The binder covers a surface of strands and adjoining loops, where hydrophobic side chains lie among histidines, acidic residues and an arginine. This surface belongs to a DUF35 domain-containing protein from Pseudomonadota, and the binder is a 118-residue nanobody.

Target sequence: MFVKQCEWISKDALEAMLTIGDTETQCVAFCHPCHMNVGDMLLEPVLAISIKNVAKMAAGSQPYVLRIDDGFVYEILAEVASVEKSLVVAGEITIELDDVLPGDINVGDMISFSCGRLDVIS

Starting nanobody: QLQLVESGGGLVQAGGSLRLSCTASGSIRRMGWFRQGPGKEREFVASIYWRSGRTYYADSVKGRFTISRDNAKNTLYLQMNSLKSEDTAVYYCAAEARSSTLPGDWHWGKGTRVTVSS

Predicted starting complex, target first:
Amino acid sequence: MFVKQCEWISKDALEAMLTIGDTETQCVAFCHPCHMNVGDMLLEPVLAISIKNVAKMAAGSQPYVLRIDDGFVYEILAEVASVEKSLVVAGEITIELDDVLPGDINVGDMISFSCGRLDVIS
Amino acid sequence: QLQLVESGGGLVQAGGSLRLSCTASGSIRRMGWFRQGPGKEREFVASIYWRSGRTYYADSVKGRFTISRDNAKNTLYLQMNSLKSEDTAVYYCAAEARSSTLPGDWHWGKGTRVTVSS
Repeated sequence: MFVKQCEWISKDALEAMLTIGDTETQCVAFCHPCHMNVGDMLLEPVLAISIKNVAKMAAGSQPYVLRIDDGFVYEILAEVASVEKSLVVAGEITIELDDVLPGDINVGDMISFSCGRLDVIS
Repeated sequence: QLQLVESGGGLVQAGGSLRLSCTASGSIRRMGWFRQGPGKEREFVASIYWRSGRTYYADSVKGRFTISRDNAKNTLYLQMNSLKSEDTAVYYCAAEARSSTLPGDWHWGKGTRVTVSS
């Protein structure tokens, strides 16, 4: 996972929108404080906040990270990597949900959800 | 409305320690500390995401300052150790409400003054 583009909201405040991803999958995330440069590797999961509509999906469902209306909202389908850490993976993007997963969700399950914003902390 | 009440500022000798507190009146996504020294712009000090507990620090305070929270009291702390004269500033508590999805939508406290004497 690498920073592909950095768009400053306020350089003095170290607030930026980062485009991150690989060759096939990318997302736009808010970063503050931002010390990232284009080409930097992310060492921590992307944080998804304001989680809604968590649902278990069929095995073999294709992952996606879909940006809604060029805004901050995402619709995501991903594989559960850790229940206790609320970690999911879509392609090479590892995402932590800022919420506890429903009790019937297990590692390896495919889940879909929406989130209000993605965050990167540098 | 999210409201923030700071306390703990004061006069302290260089090399000393001080602990700042900030109590919030609402649901929090993250909180942080900023500071503004004489003749300087407001700068980031430290932040913490409320649910996960992930913390972040400005390079100038790493290893000396520790941010923490008490979920039960809805209270943010900043433990400042090994204080230097350049740490003299008004320290502001800041918070993002859990209901907000706007990037950088900080609510600000009134600030508490920290003076580090030599």

Every structure and change in binding described here is predicted rather than measured. Each variant is compared with the template, the best design so far, which is initially the starting nanobody.

## Glu96 to aspartate

Binder Glu96 forms a salt bridge with target Arg117. What word describes the predicted binding consequence of aspartate in its place?

Decline. The variant cannot be placed reliably on the target. Aspartate keeps the charge but is one carbon shorter, so it may fall short of the arginine.

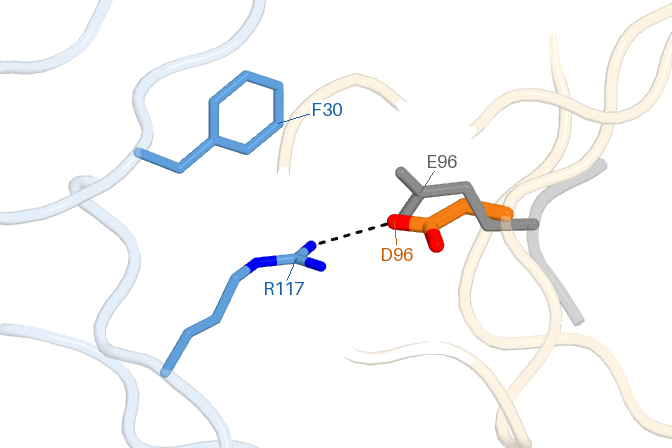
Aspartate (orange) replaces binder Glu96 (gray), with target Phe30 and Arg117 in blue. Throughout, dashed lines are the polar contacts of just the one model drawn; some don't hold up in repeat predictions, and the text doesn't count them.

## Leu102 to glycine

Binder Leu102 hydrogen-bonds to target Arg117 through its backbone. With glycine there, would the modelled binder hold more firmly?

No, about as firmly, so the template stays. The backbone bond survives, suggesting the leucine side chain adds little. Elsewhere, binder Arg98 and Thr101 lose contacts while binder Arg29, Tyr49 and Arg51 gain others.

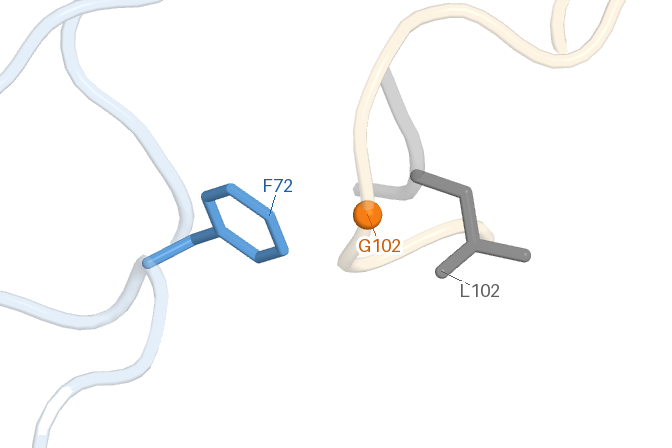
Glycine replaces binder Leu102, with target Phe72 shown.

## Gly104 to aspartate

Binder Gly104 only grazes target Glu15 and Phe30. Should I expect aspartate there to leave binding intact, or change it?

Expect a change for the worse, with no dependable model of the complex. An added carboxylate may crowd this spot or repel target Glu15.

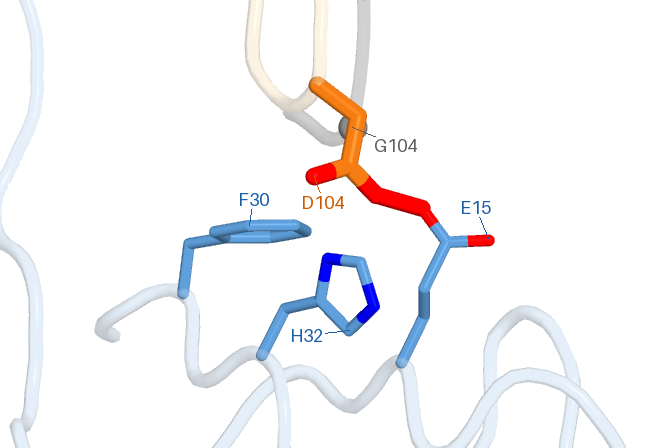
Aspartate replaces binder Gly104 near target Glu15, Phe30 and His32.

## Glu96 to glutamine

Is glutamine in place of binder Glu96, the salt-bridge partner of target Arg117, enhancing, neutral or detrimental for predicted affinity?

Strongly detrimental, and the binding arrangement becomes uncertain. Glutamine keeps the length but drops the charge. Together with the aspartate variant, this suggests that both matter, charge especially.

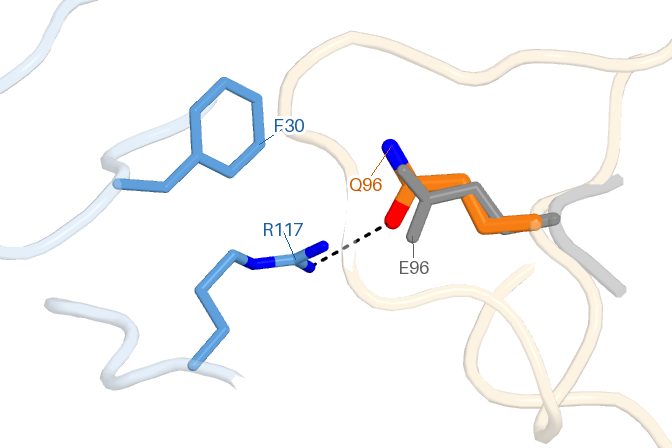
Glutamine replaces binder Glu96 near target Phe30 and Arg117.

## Thr101 to tryptophan

Binder Thr101 rests against target Gly116 and makes a backbone hydrogen bond to target Arg117. What is the predicted effect of tryptophan there on binding?

Decline. No convincing complex emerges, perhaps because the large indole cannot fit so close to the target strand.

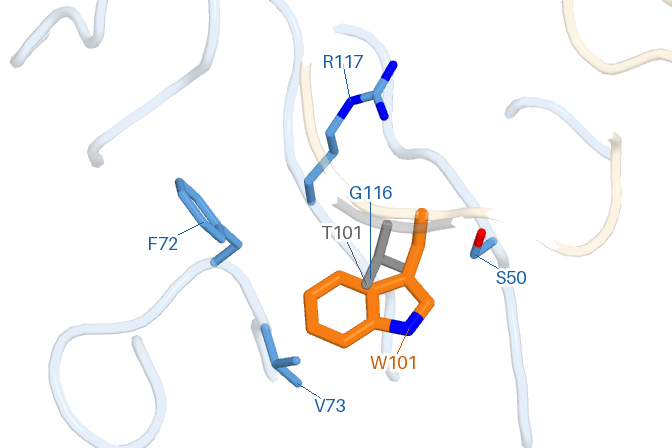
Tryptophan replaces binder Thr101 near target Phe72, Gly116 and Arg117.

## Pro103 to alanine

Binder Pro103 nestles among target Met17, Phe30, Phe72 and Arg117. Would alanine there give a firmer predicted hold?

No, a far weaker one, with no trustworthy placement on the target. Alanine probably underfills this largely hydrophobic patch and frees a loop that proline restrains.

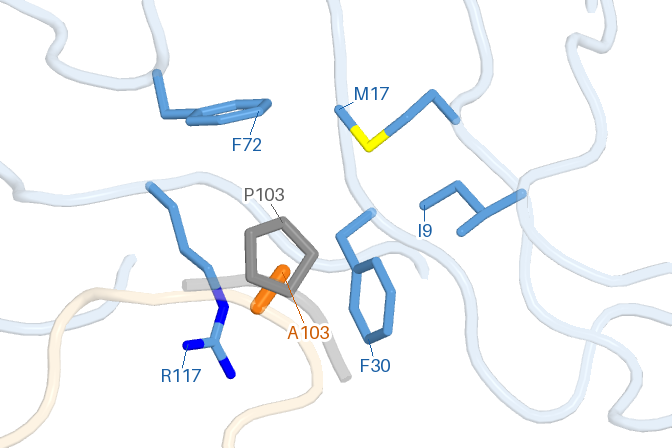
Alanine replaces binder Pro103 near target Met17, Phe30, Phe72 and Arg117.

## Thr101 to glutamine

Should I expect glutamine in place of binder Thr101, which contacts target Gly116 and Arg117, to leave binding intact?

No, predicted binding worsens, and the new contacts cannot be read with confidence. Since tryptophan also does poorly, the position may need a compact side chain.

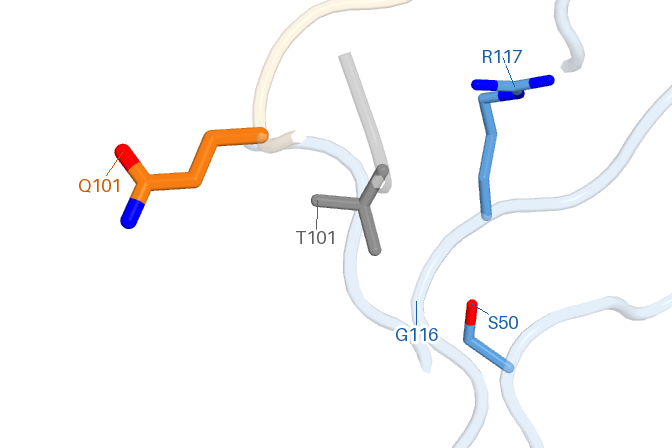
Glutamine replaces binder Thr101 near target Ser50, Gly116 and Arg117.

## Arg54 to serine

Binder Arg54 forms a salt bridge with the target's own Glu96. How would you classify the effect of serine there on predicted affinity?

Neutral, and the template stays. Serine makes no lasting contact with the target, so the bridge seems dispensable, as solvent-exposed ion pairs often are.

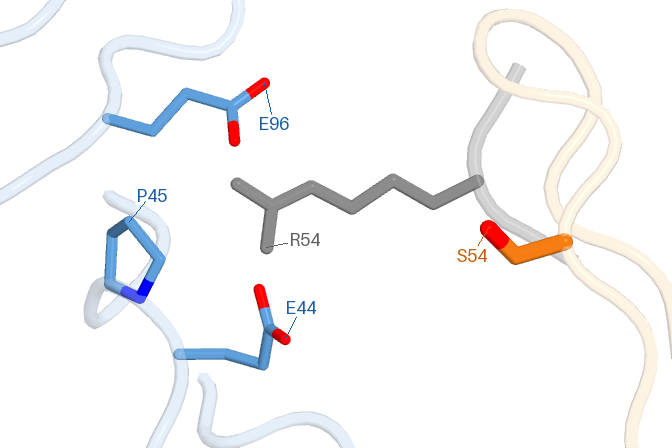
Serine replaces binder Arg54 near target Glu44, Pro45 and Glu96.

## Tyr49 to arginine

Binder Tyr49 lies against target Leu47 and Ile121 and hydrogen-bonds to target Asp119. What word sums up the predicted binding consequence of arginine in its place?

Improvement, and a large one. Arginine lies along target Leu47 and Asp119 and forms a salt bridge with the latter. Its hydrocarbon stem probably preserves some packing while its charged tip suits the carboxylate better than a hydroxyl does. This variant becomes the template.

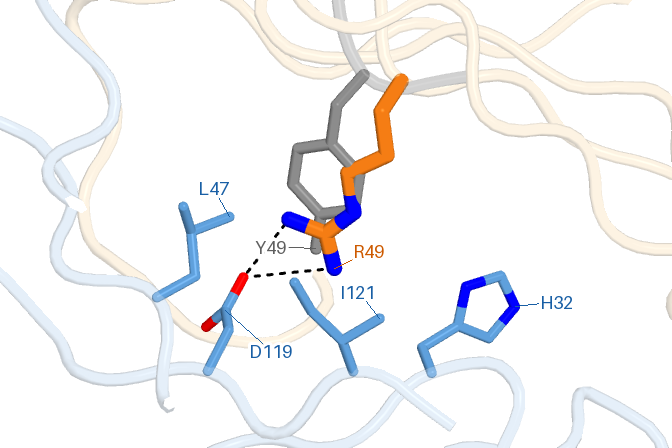
Arginine replaces binder Tyr49 near target Leu47, Asp119 and Ile121.

## Trp50 to isoleucine

Binder Trp50 has no consistent contact with the target. With isoleucine there, would the modelled binder hold more firmly?

Yes, more firmly. Isoleucine makes no consistent contact either, and a salt bridge from binder Arg29 to target Asp98 disappears, so the contacts do not explain the gain. Ile50 joins Arg49 in the template.

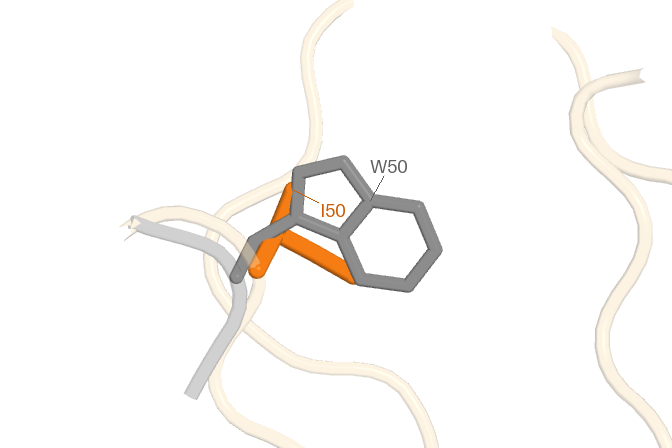
Isoleucine replaces binder Trp50, with no target residue close enough to draw.

## Pro103 to alanine in the new template

Binder Pro103 still sits against target Met17, Phe30, Phe72 and Arg117. Should I expect alanine there to change this template's binding?

Yes, the prediction is much worse. Of those partners, alanine keeps only Phe30, which points to lost packing. Target Asp98 also trades its salt bridge with binder Arg51 for one with binder Arg29.

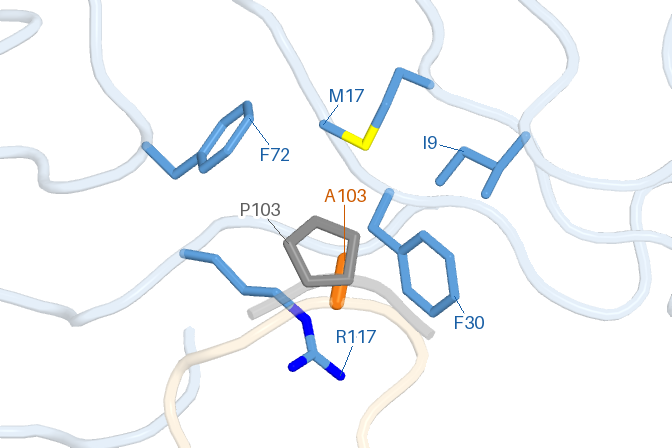
Alanine replaces binder Pro103 near target Met17, Phe30, Phe72 and Arg117.

## Arg98 to asparagine

Binder Arg98 forms a salt bridge with target Asp98. Is asparagine in the arginine's place enhancing, neutral or detrimental for computed affinity?

Neutral, so it is not kept. Asparagine merely brushes target Ser50. The lost bridge may matter little because binder Arg51 also pairs with that aspartate.

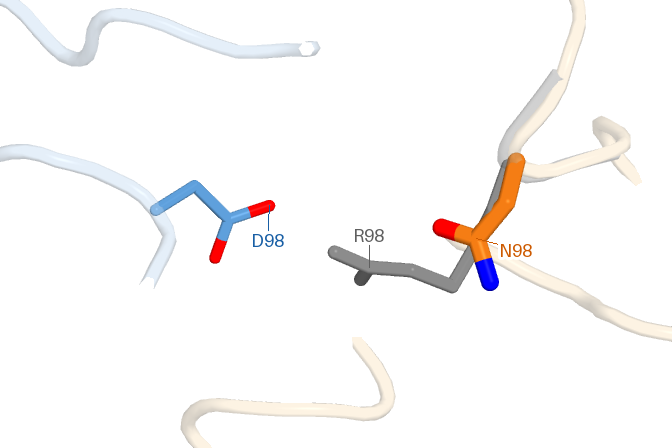
Asparagine replaces binder Arg98 near target Asp98.

## Leu102 to proline

How does predicted binding respond to proline in place of binder Leu102, whose backbone bonds to target Arg117?

Decline. That bond persists and binder Arg29 gains a salt bridge to target Asp98, but binder Pro103 loses its packing against target Arg117. Consecutive prolines may bend the loop unfavorably.

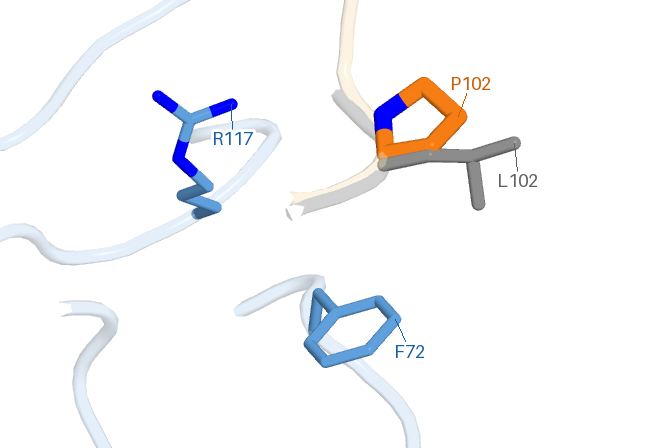
Proline replaces binder Leu102 near target Phe72 and Arg117.

## Leu102 to isoleucine

Would isoleucine in place of binder Leu102, with its backbone bond to target Arg117, tighten the predicted hold?

No, it is about the same, and the template stays. The bond fades to a glancing contact. With glycine also tolerated, backbone shape seems to matter more here than side-chain size.

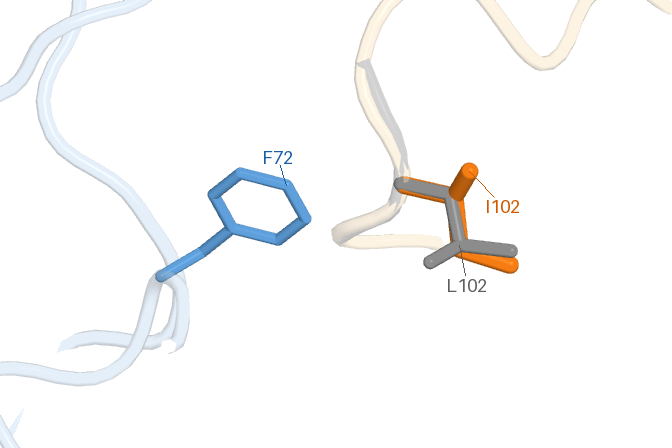
Isoleucine replaces binder Leu102, with target Phe72 shown.

## Ser100 to proline

Binder Ser100 lightly touches target Ile49 and Arg117. Should I expect proline there to leave binding intact?

No, expect it to weaken. Proline has no stable target contact, and target Arg117 loses its bond to binder Leu102 and its packing with binder Pro103. Loop distortion probably outweighs a new salt bridge from binder Arg29 to target Asp98.

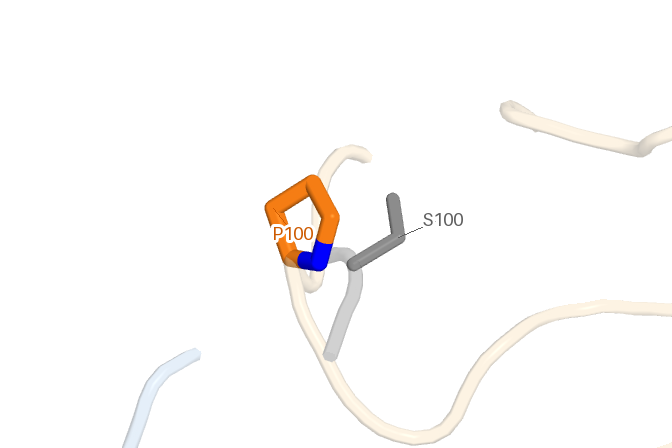
Proline replaces binder Ser100, with no target residue near enough to show.

## Arg29 to tyrosine

Binder Arg29 leans on target Ile49, near the like-charged target Arg117. How would you classify the effect of tyrosine there on predicted affinity?

Detrimental. Tyrosine contacts target Leu47, Ile49 and Asp98 and hydrogen-bonds to target Asp119, while binder Arg30 and Arg51 gain hydrogen bonds. However, binder Glu43 loses its packing against target Asp12, binder Arg51 its bridge to target Asp98, and binder Thr101 its backbone bond to target Arg117. These losses may outweigh the additions.

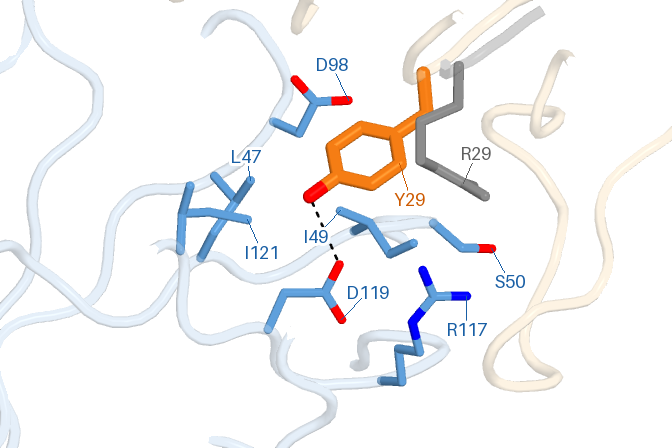
Tyrosine replaces binder Arg29 near target Leu47, Ile49, Asp98 and Asp119.

## Arg30 to glutamine

Binder Arg30 hydrogen-bonds to target His32 and lies near target Arg117. What predicted effect does glutamine there have on binding?

None, essentially, so the template stays. Glutamine only skims target His32, and binder Arg49 now lies near target Arg117. Any relief from charge repulsion may be offset by these changes.

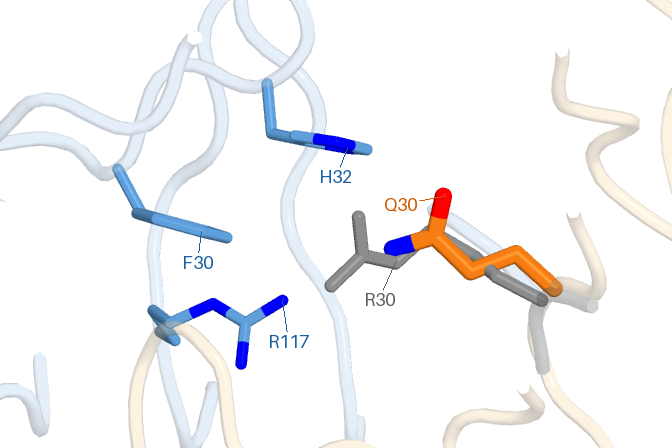
Glutamine replaces binder Arg30 near target Phe30, His32 and Arg117.

## Pro103 to valine

With valine in place of binder Pro103, which touches target Met17, Phe30, Phe72 and Arg117, would the modelled binder hold more firmly?

No, far less firmly. Valine meets target Ile9, Phe30 and Phe72, and binder Arg29 gains a bridge to target Asp98, but binder Thr101 loses its backbone bond to target Arg117. Hydrophobicity alone apparently cannot replace proline's shape and rigidity.

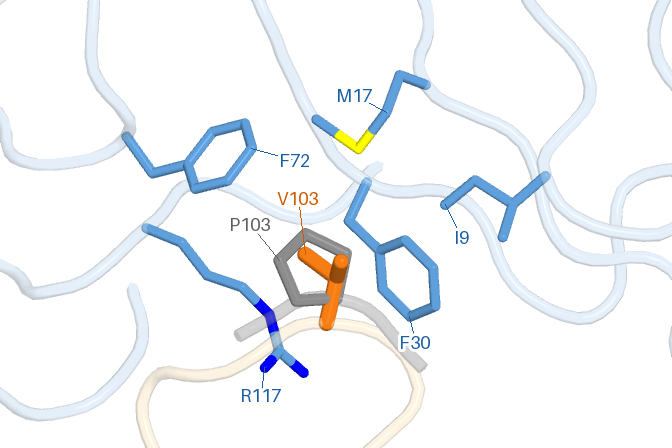
Valine replaces binder Pro103 near target Ile9, Met17, Phe30 and Phe72.

## Arg98 to lysine

Should I expect lysine in place of binder Arg98, which bridges to target Asp98, to leave binding intact, or change it?

Expect it to stay about intact, and the template is unchanged. Lysine keeps the charge but finds no regular target partner, again suggesting that this bridge is optional.

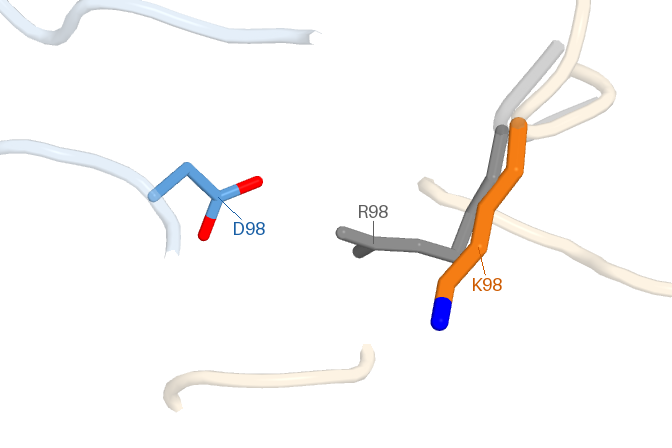
Lysine replaces binder Arg98 near target Asp98.

## What does this target want from a binder?

The best design carries two substitutions, arginine in place of Tyr49 and isoleucine in place of Trp50. It is predicted to bind far better than the starting nanobody, although confidence in its modelled interface is only moderate.

Final sequence: QLQLVESGGGLVQAGGSLRLSCTASGSIRRMGWFRQGPGKEREFVASIRIRSGRTYYADSVKGRFTISRDNAKNTLYLQMNSLKSEDTAVYYCAAEARSSTLPGDWHWGKGTRVTVSS

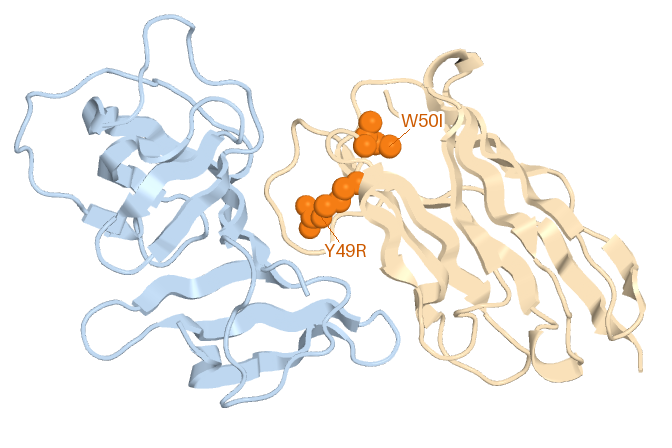
The final complex shows the target in pale blue and the binder in pale orange, with binder Arg49 and Ile50 as orange spheres.

The predictions favor a binder that engages both charges on one target strand: glutamate at binder position 96 for target Arg117, and arginine at binder position 49 for target Asp119. They favor proline at binder position 103, against target Met17, Phe30 and Phe72, supported in its loop by compact Thr101 and by Gly104. Isoleucine is preferred to tryptophan at binder position 50, for reasons the contacts leave open.

Binder positions 30, 54 and 98 tolerate the substitutions tried, and 102 accepts glycine or isoleucine, so not every salt bridge or interface side chain appears essential. On the binder, the predictions argue against shortening or neutralizing Glu96, replacing Pro103, enlarging Thr101, or placing aspartate at 104, proline at 100 or 102, or tyrosine at 29.